Side-chain substitutions in a nanobody against a nucleotidyl transferase domain protein

The target is a polymerase nucleotidyl transferase domain-containing protein from the FCB group.

Target sequence: MGISDQTIEKLRKFCKSCGINTMYLFGSYARNEADSASDLDLLVVFDDNLQLSYLDVLKLKEELEKLTGTRIDLLEEKAIRNPLRRKRILEERVLLYAS

Starting nanobody, numbered sequentially: QVQLVESGGGLVQAGGSLRLSCAVSGRRFLIPAAGWFRQAPGKEREFVATINLVDDSTLYADSVKGRFTISRDTAKNMVFLQMNSLKIEDTALYYCAVGTSLDAFYRMREEEYAYWGQGTQVTVSS

Computed backbone of the complex, before any changes:
């Protein structure tokens, strides 16, 4: 199961309106393997000039969950510390939005 | 930190029109909702109108439906309130506000709005 066009459009409008520079899909939705229990795995890149706290990122996750009606696993690209995980995510990611 | 500056208030005769503007500047992260509130002397601040900045849907207080229109210009970071058919009871200090949650749009309560302007006075005379 993949991400719907309606959800993609909501995410794109949200990114434009709310200051997200780049968003990618990864994980089971990016692989077309998701089921109804799957988290929507999103990778985000913010403008370098934004000084976001951990709480800002948690708030963003909550707002994306309200927008999509789906549980969100939200990662910032710069925050991925495990090199093997980083490589796997970067290989499978699908671009949803770029400003 | 987000800064909001309202303009366009003034004195107008009943039945007239005004357009309020709100310039939104500063750190624009996670601002999915904008709204207008007003406060008449001696009264609590009350909701007027809100816009969902993600999909442009709008909601209004019953007292202003059909007379007021909220809108925005994304490129200019502006929010507007077009006020037509003004009544004496519309006299108030009008505030622009933005919320960091879509709950601001859906609940229409001032406590959901995180950042506020200083207000612009609208005075409607007979």
């Amino acid at each position: 199961m993949g991400i719907s066009d309606q959800t993609i459009e909501k995410l794109r409008k949200f990114c434009k309106s709310c200051g997200i520079n780049t968003m990618y899909l990864f994980g089971s939705y990016a692989r077309n393997e998701a089921d109804s229990a799957s988290d929507l795995d999103l990778l985000v890149v913010f403008d370098d000039n934004l000084q976001l706290s951990y709480l800002d990122v948690l708030k963003l996750k909550e707002e994306l969950e309200k927008l999509t009606g789906t549980r969100i696993d939200l990662l910032e690209e710069k925050a991925i510390r495990n090199p093997l995980r980083r490589k796997r995510i970067l290989e499978e990611r699908v671009l949803l939005y770029a400003s | 930190q987000v800064q909001l500056v309202e303009s366009g208030g003034g004195l107008v005769q009943a039945g007239g029109s005004l357009r309020l503007s709100c310039a939104v500047s500063g750190r624009r992260f996670l601002i999915p909702a904008a709204g207008w509130f007003r406060q008449a002397p001696g009264k609590e601040r009350e909701f007027v109108a809100t816009i969902n900045l993600v999909d442009d849907s709008t909601l209004y207080a019953d007292s202003v439906k059909g007379r007021f229109t909220i809108s925005r210009d994304t490129a200019k970071n502006m929010v507007f309130l077009q006020m037509n058919s003004l009544k004496i009871e519309d006299t108030a200090l009008y505030y622009c506000a933005v919320g960091t949650s879509l709950d601001a749009f859906y609940r229409m309560r001032e406590e959901e709005y995180a950042y506020w302007g200083q207000g612009t006075q609208v005075t409607v005379s007979s």

All structures and effects described here come from computation, not from experiment.

The first variant carries D103E in the nanobody's CDR3, where the aspartate forms a salt bridge with target K66. The predicted effect on binding is negative. E103 only grazes K66: the charge is preserved, but the extra methylene probably leaves the carboxylate poorly placed. The starting design remains the baseline.

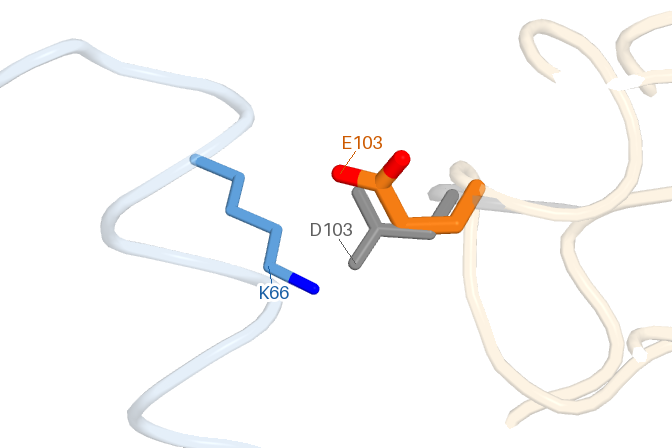
D103E beside target K66, with the old side chain gray, the new one orange and the target blue. Here and below, any dashes link polar atoms that lie close in one sampled model; a bond that most other predictions lack is treated as absent in the text.

The next variant is P32L/M108G. P32, in CDR1, rests against target C18, while M108, in CDR3, has no lasting contact. The pair is predicted to produce tighter binding and becomes the baseline. L32 reaches target F14 and E63 as well as C18, and G108 stays clear of the target. Elsewhere, binder V54 gains target L67, binder F29 loses target F46, and binder L30 loses its backbone hydrogen bond to C18. Leucine plausibly fills a hydrophobic space that proline cannot, although this variant does not separate the two substitutions.

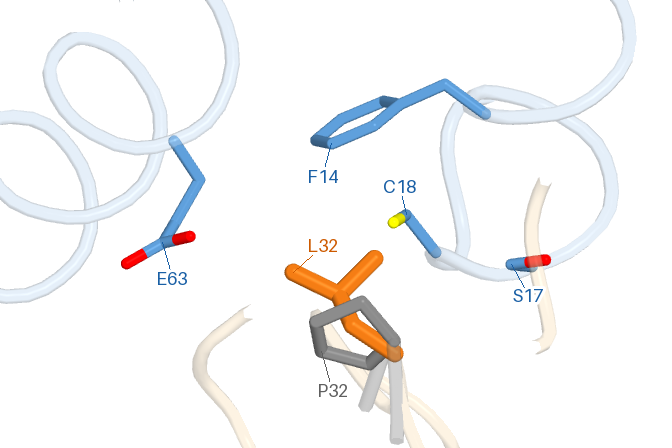
P32L with target F14, S17, C18 and E63.

L102F alters a CDR3 leucine that touches target L67 and hydrogen bonds through its backbone to target E63. Judged against the baseline, the predicted effect is an improvement, and the substitution is carried forward. F102 keeps both interactions and also packs against target F14 and E63, though binder V54 gives up L67. The broad ring probably covers the nonpolar surface between these target helices more fully.

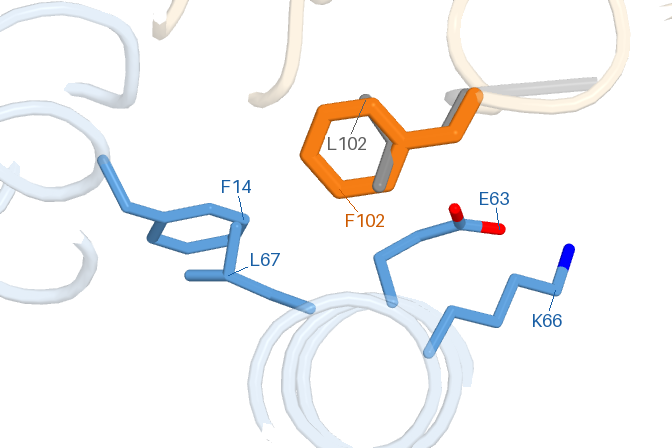
L102F with target F14, E63, K66 and L67.

D103E is now tested on this baseline, where D103 still pairs with target K66. Its computed effect on binding is neutral, and it is not kept. Glutamate again makes only marginal contact with K66, while binder F29 gains target L60. That gain may offset the loss, so the value of the salt bridge seems to depend on its surroundings.

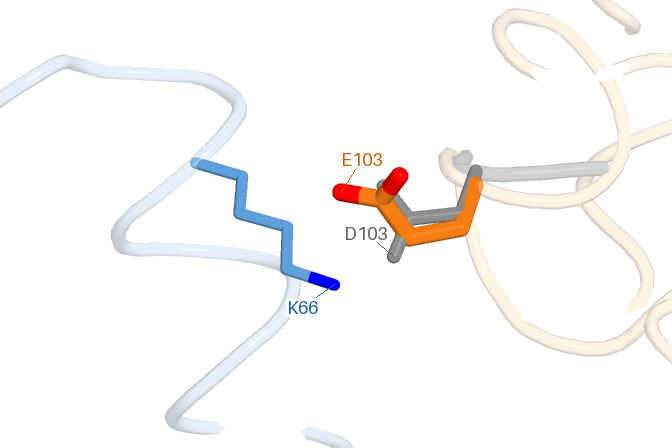
D103E with target K66.

Y113F removes the hydroxyl from a CDR3 tyrosine that makes no persistent target contact. Predicted binding is essentially unaltered, and the baseline stands. F113 is also away from the target. The backbone hydrogen bond from binder L53 to target S17 disappears, with no evident cost.

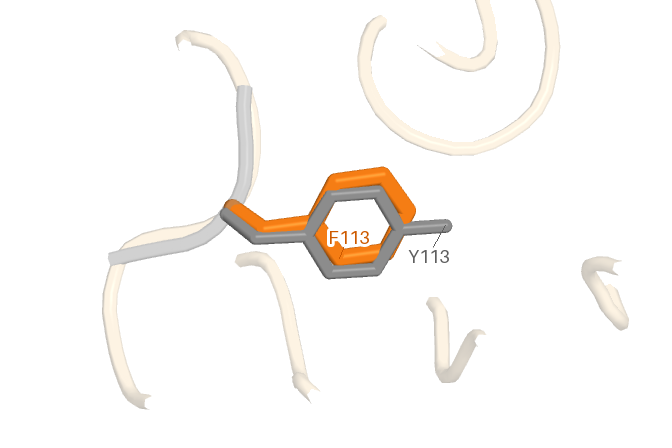
Y113F, with no target residue near enough to draw.

S57D places a negative charge in CDR2, at a serine that lies off the interface. Relative to the baseline, the modelled effect is neutral, so serine stays. The aspartate finds no partner on the target, which probably explains the indifference.

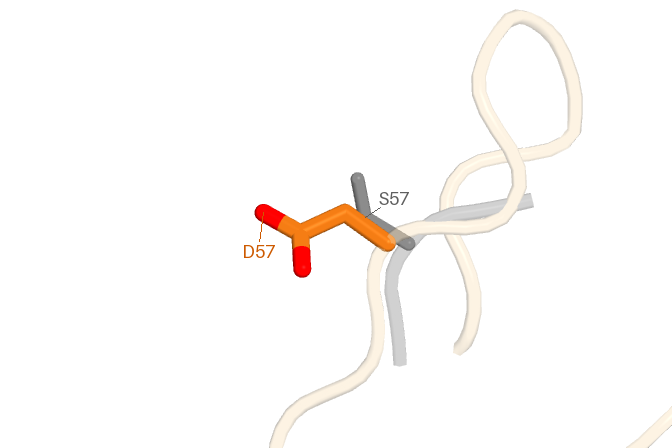
S57D, with no target residue close by.

L32P/D56G restores proline in place of the leucine touching target F14, C18 and E63, and removes the side chain of the nanobody's own D56, a CDR2 residue without steady contacts. The predicted effect on binding is strongly negative, and the pair is discarded. No reliable binding arrangement emerges. Loss of the leucine's packing is a likely cause, but glycine could also loosen CDR2.

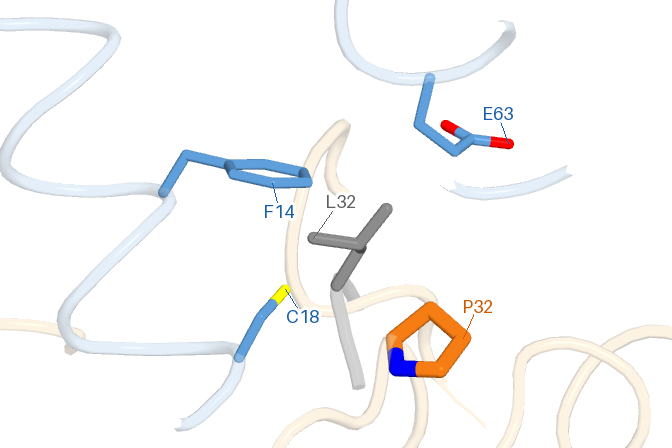
L32P with target F14, C18 and E63.

R107L/E112D changes two CDR3 residues, neither of which engages the target consistently. The variant is expected to bind about as well as the baseline and is not adopted. Both new side chains remain outside the interface, and an added contact between binder F102 and target K66 brings no clear benefit.

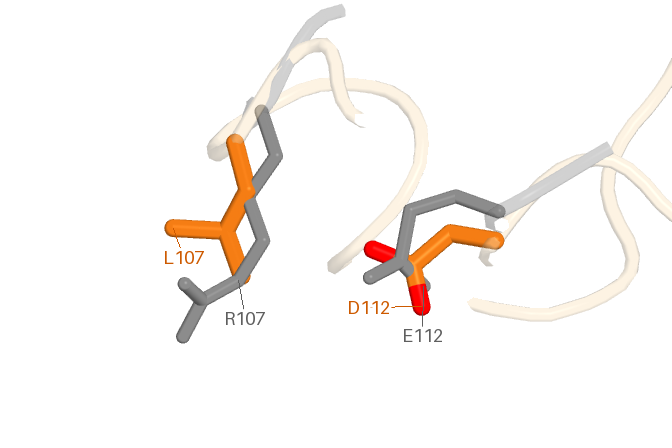
R107L and E112D, with no target residue within drawing range.

L32Y puts a large ring with a polar tip where leucine meets target F14, C18 and E63. Against the baseline, the prediction is a large reduction in binding, so leucine is retained. The variant cannot be placed on the target with confidence. Tyrosine may simply be too bulky for this space.

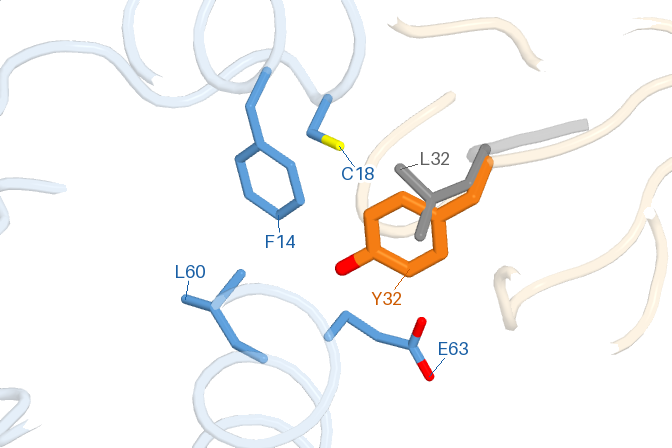
L32Y with target F14, C18, L60 and E63.

L32P/D103E alters both that leucine and the aspartate paired with target K66. The computed effect is strongly negative, leaving the baseline in place. P32 touches only C18, and E103 scarcely reaches K66. Binder R27 gains contact with target L50 but loses its hydrogen bond to the backbone of target Q51. Because D103E alone is neutral on this baseline, the proline probably accounts for most of the loss.

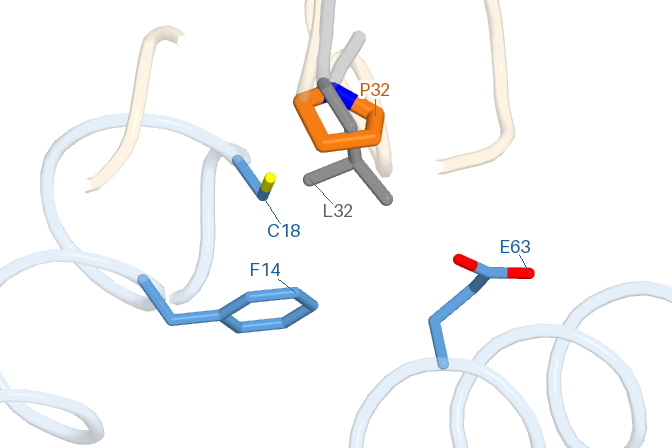
L32P with target F14, C18 and E63.

L32F offers target F14, C18 and E63 a purely nonpolar ring in place of leucine. It is predicted to give much weaker binding and is set aside. F32 touches the same residues, but its neighbours shift: binder L30 loses target F14 and E63, and binder F29 trades target D56 for C18. The ring appears to crowd the rest of CDR1. Together with the tyrosine and proline variants, this suggests that position 32 needs a particular size and shape as well as hydrophobicity.

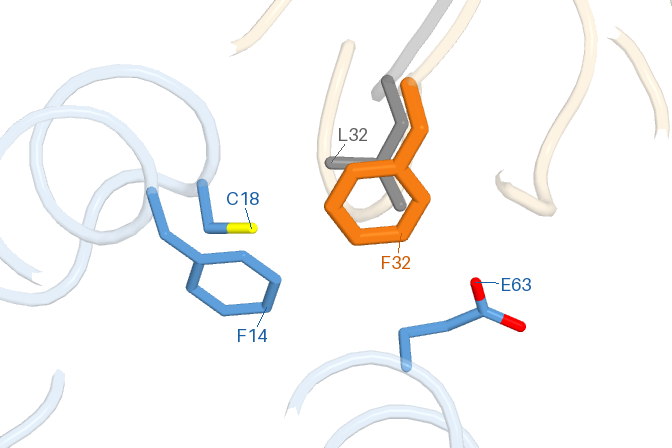
L32F with target F14, C18 and E63.

L53F/F102L changes the CDR2 leucine whose backbone bonds to target S17 and the CDR3 ring lying against target F14, E63 and L67. Compared with the baseline, predicted binding is reduced, and neither substitution is kept. F53 only brushes S17. L102 retains L67 and the backbone bond to E63 but no longer packs on F14 or E63. Undoing the earlier gain at 102 could explain the result, leaving the role of L53F uncertain.

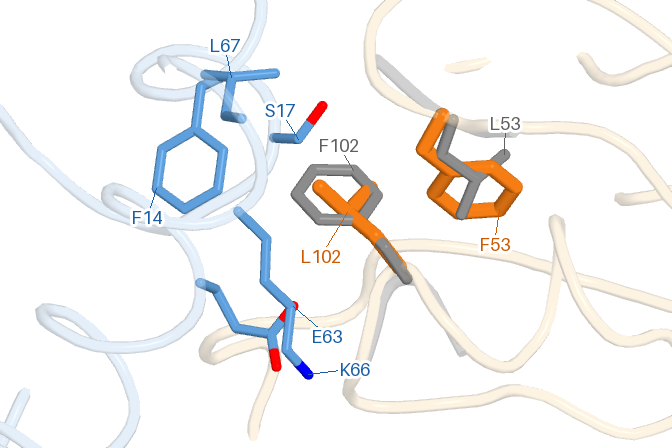
F102L and L53F with target F14, S17, E63, K66 and L67.

R27F/S101Q replaces two polar residues. R27, in CDR1, forms a salt bridge with target D56 and a hydrogen bond to the Q51 backbone, while S101, in CDR3, hydrogen bonds to target E63 and K66. The modelled effect on binding is strongly negative, and the baseline is unchanged. No dependable complex is obtained. Phenylalanine cannot supply arginine's charge or hydrogen bonds, and glutamine may be too long for serine's place; either could be responsible.

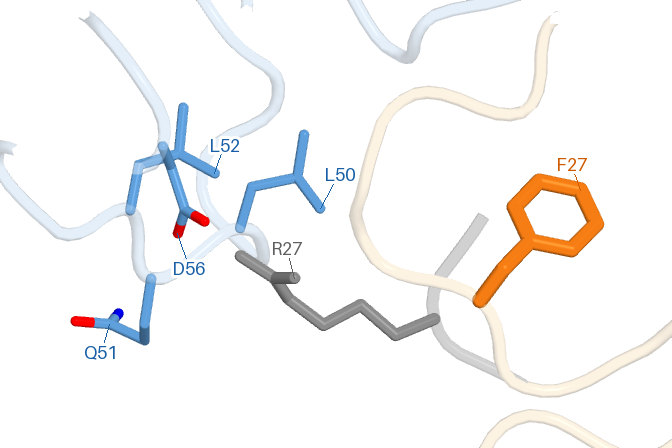
R27F, laid onto the baseline's pose, with target L50, Q51, L52 and D56.

I31V shortens a CDR1 residue that lightly touches target S17. The predicted result is unaltered binding, and isoleucine stays. Valine skims S17 and C18, so this position seems to contribute little directly, despite lying between two well-packed leucines.

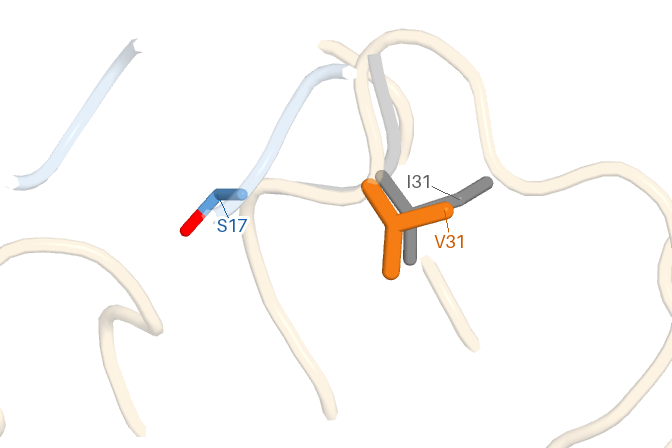
I31V with target S17.

R27W/S101K again replaces the arginine that engages target Q51 and D56 and the serine that engages target E63 and K66. The expected effect, judged against the baseline, is a large reduction, and the variant is dropped. Its placement on the target is unresolved. Tryptophan cannot form the salt bridge, and lysine, although complementary to E63, brings bulk and a like charge near K66. Their separate effects remain unknown.

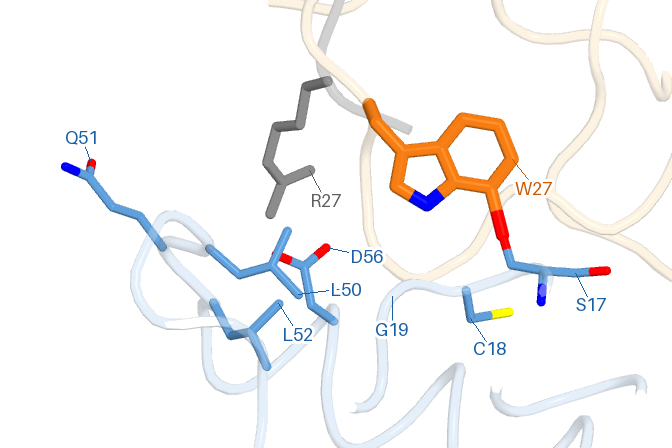
R27W with target S17, C18, G19, L50, Q51, L52 and D56.

L30F enlarges the CDR1 leucine nestled against target F14, K59, L60 and E63. The predicted effect is strongly negative, so the baseline holds. F30 keeps K59 and L60 but exchanges F14 and E63 for target D56. Binder R27 loses its bonds to Q51 and D56, and binder F29 leaves D56 for target C18 and F46. The ring probably displaces the loop and disrupts its polar anchor.

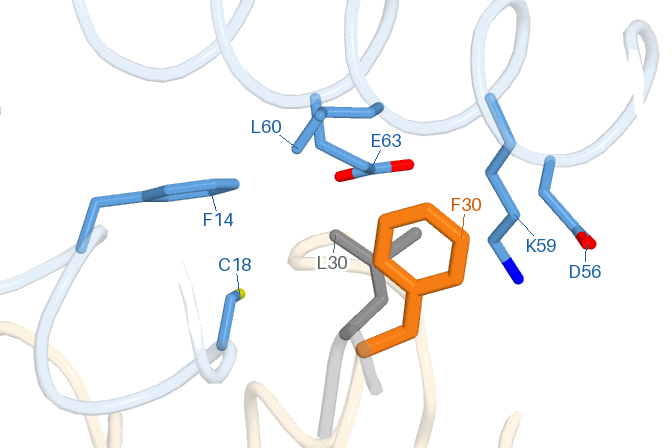
L30F with target F14, C18, D56, K59, L60 and E63.

The best design overall is P32L/M108G/L102F. It is predicted to bind far better than the starting nanobody, with moderate confidence in the modelled interface.

Final sequence: QVQLVESGGGLVQAGGSLRLSCAVSGRRFLILAAGWFRQAPGKEREFVATINLVDDSTLYADSVKGRFTISRDTAKNMVFLQMNSLKIEDTALYYCAVGTSFDAFYRGREEEYAYWGQGTQVTVSS

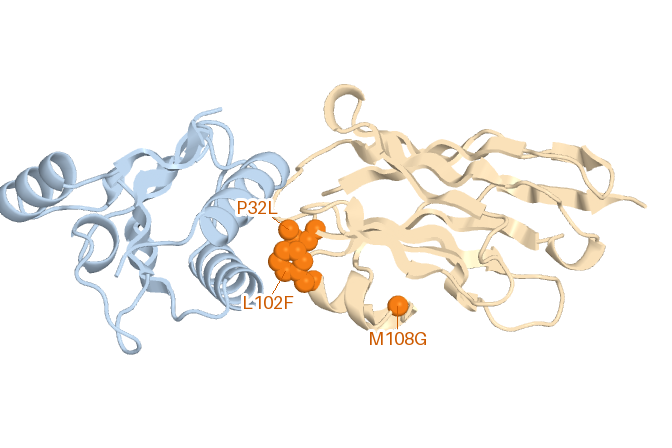
The final complex, with the target pale blue, the nanobody pale orange and the substituted side chains as orange spheres.

The predictions favor a closely fitted hydrophobic centre around target F14, C18, L60 and L67. Leucine suits binder positions 30 and 32, and phenylalanine suits 102. In the model, binder F29 extends the packing to target L50, L52 and D56, and binder V54 covers target K13 and F14.

Around this centre, they favor keeping binder R27 for target D56 and Q51, and the small, polar S101 for target E63 and K66, although these two were only changed together. Aspartate at 103 pairs with K66 more closely than glutamate does, but the benefit varies with the background. Backbone hydrogen bonds from binder L53, T100 and F102 to target S17, K59 and E63, respectively, complete the interface.

The changes to avoid are aromatic rings at 30 or 32, proline at 32, and bulky replacement of 27 and 101 together. The substitutions tried at 31, 57, 107, 112 and 113 make little predicted difference.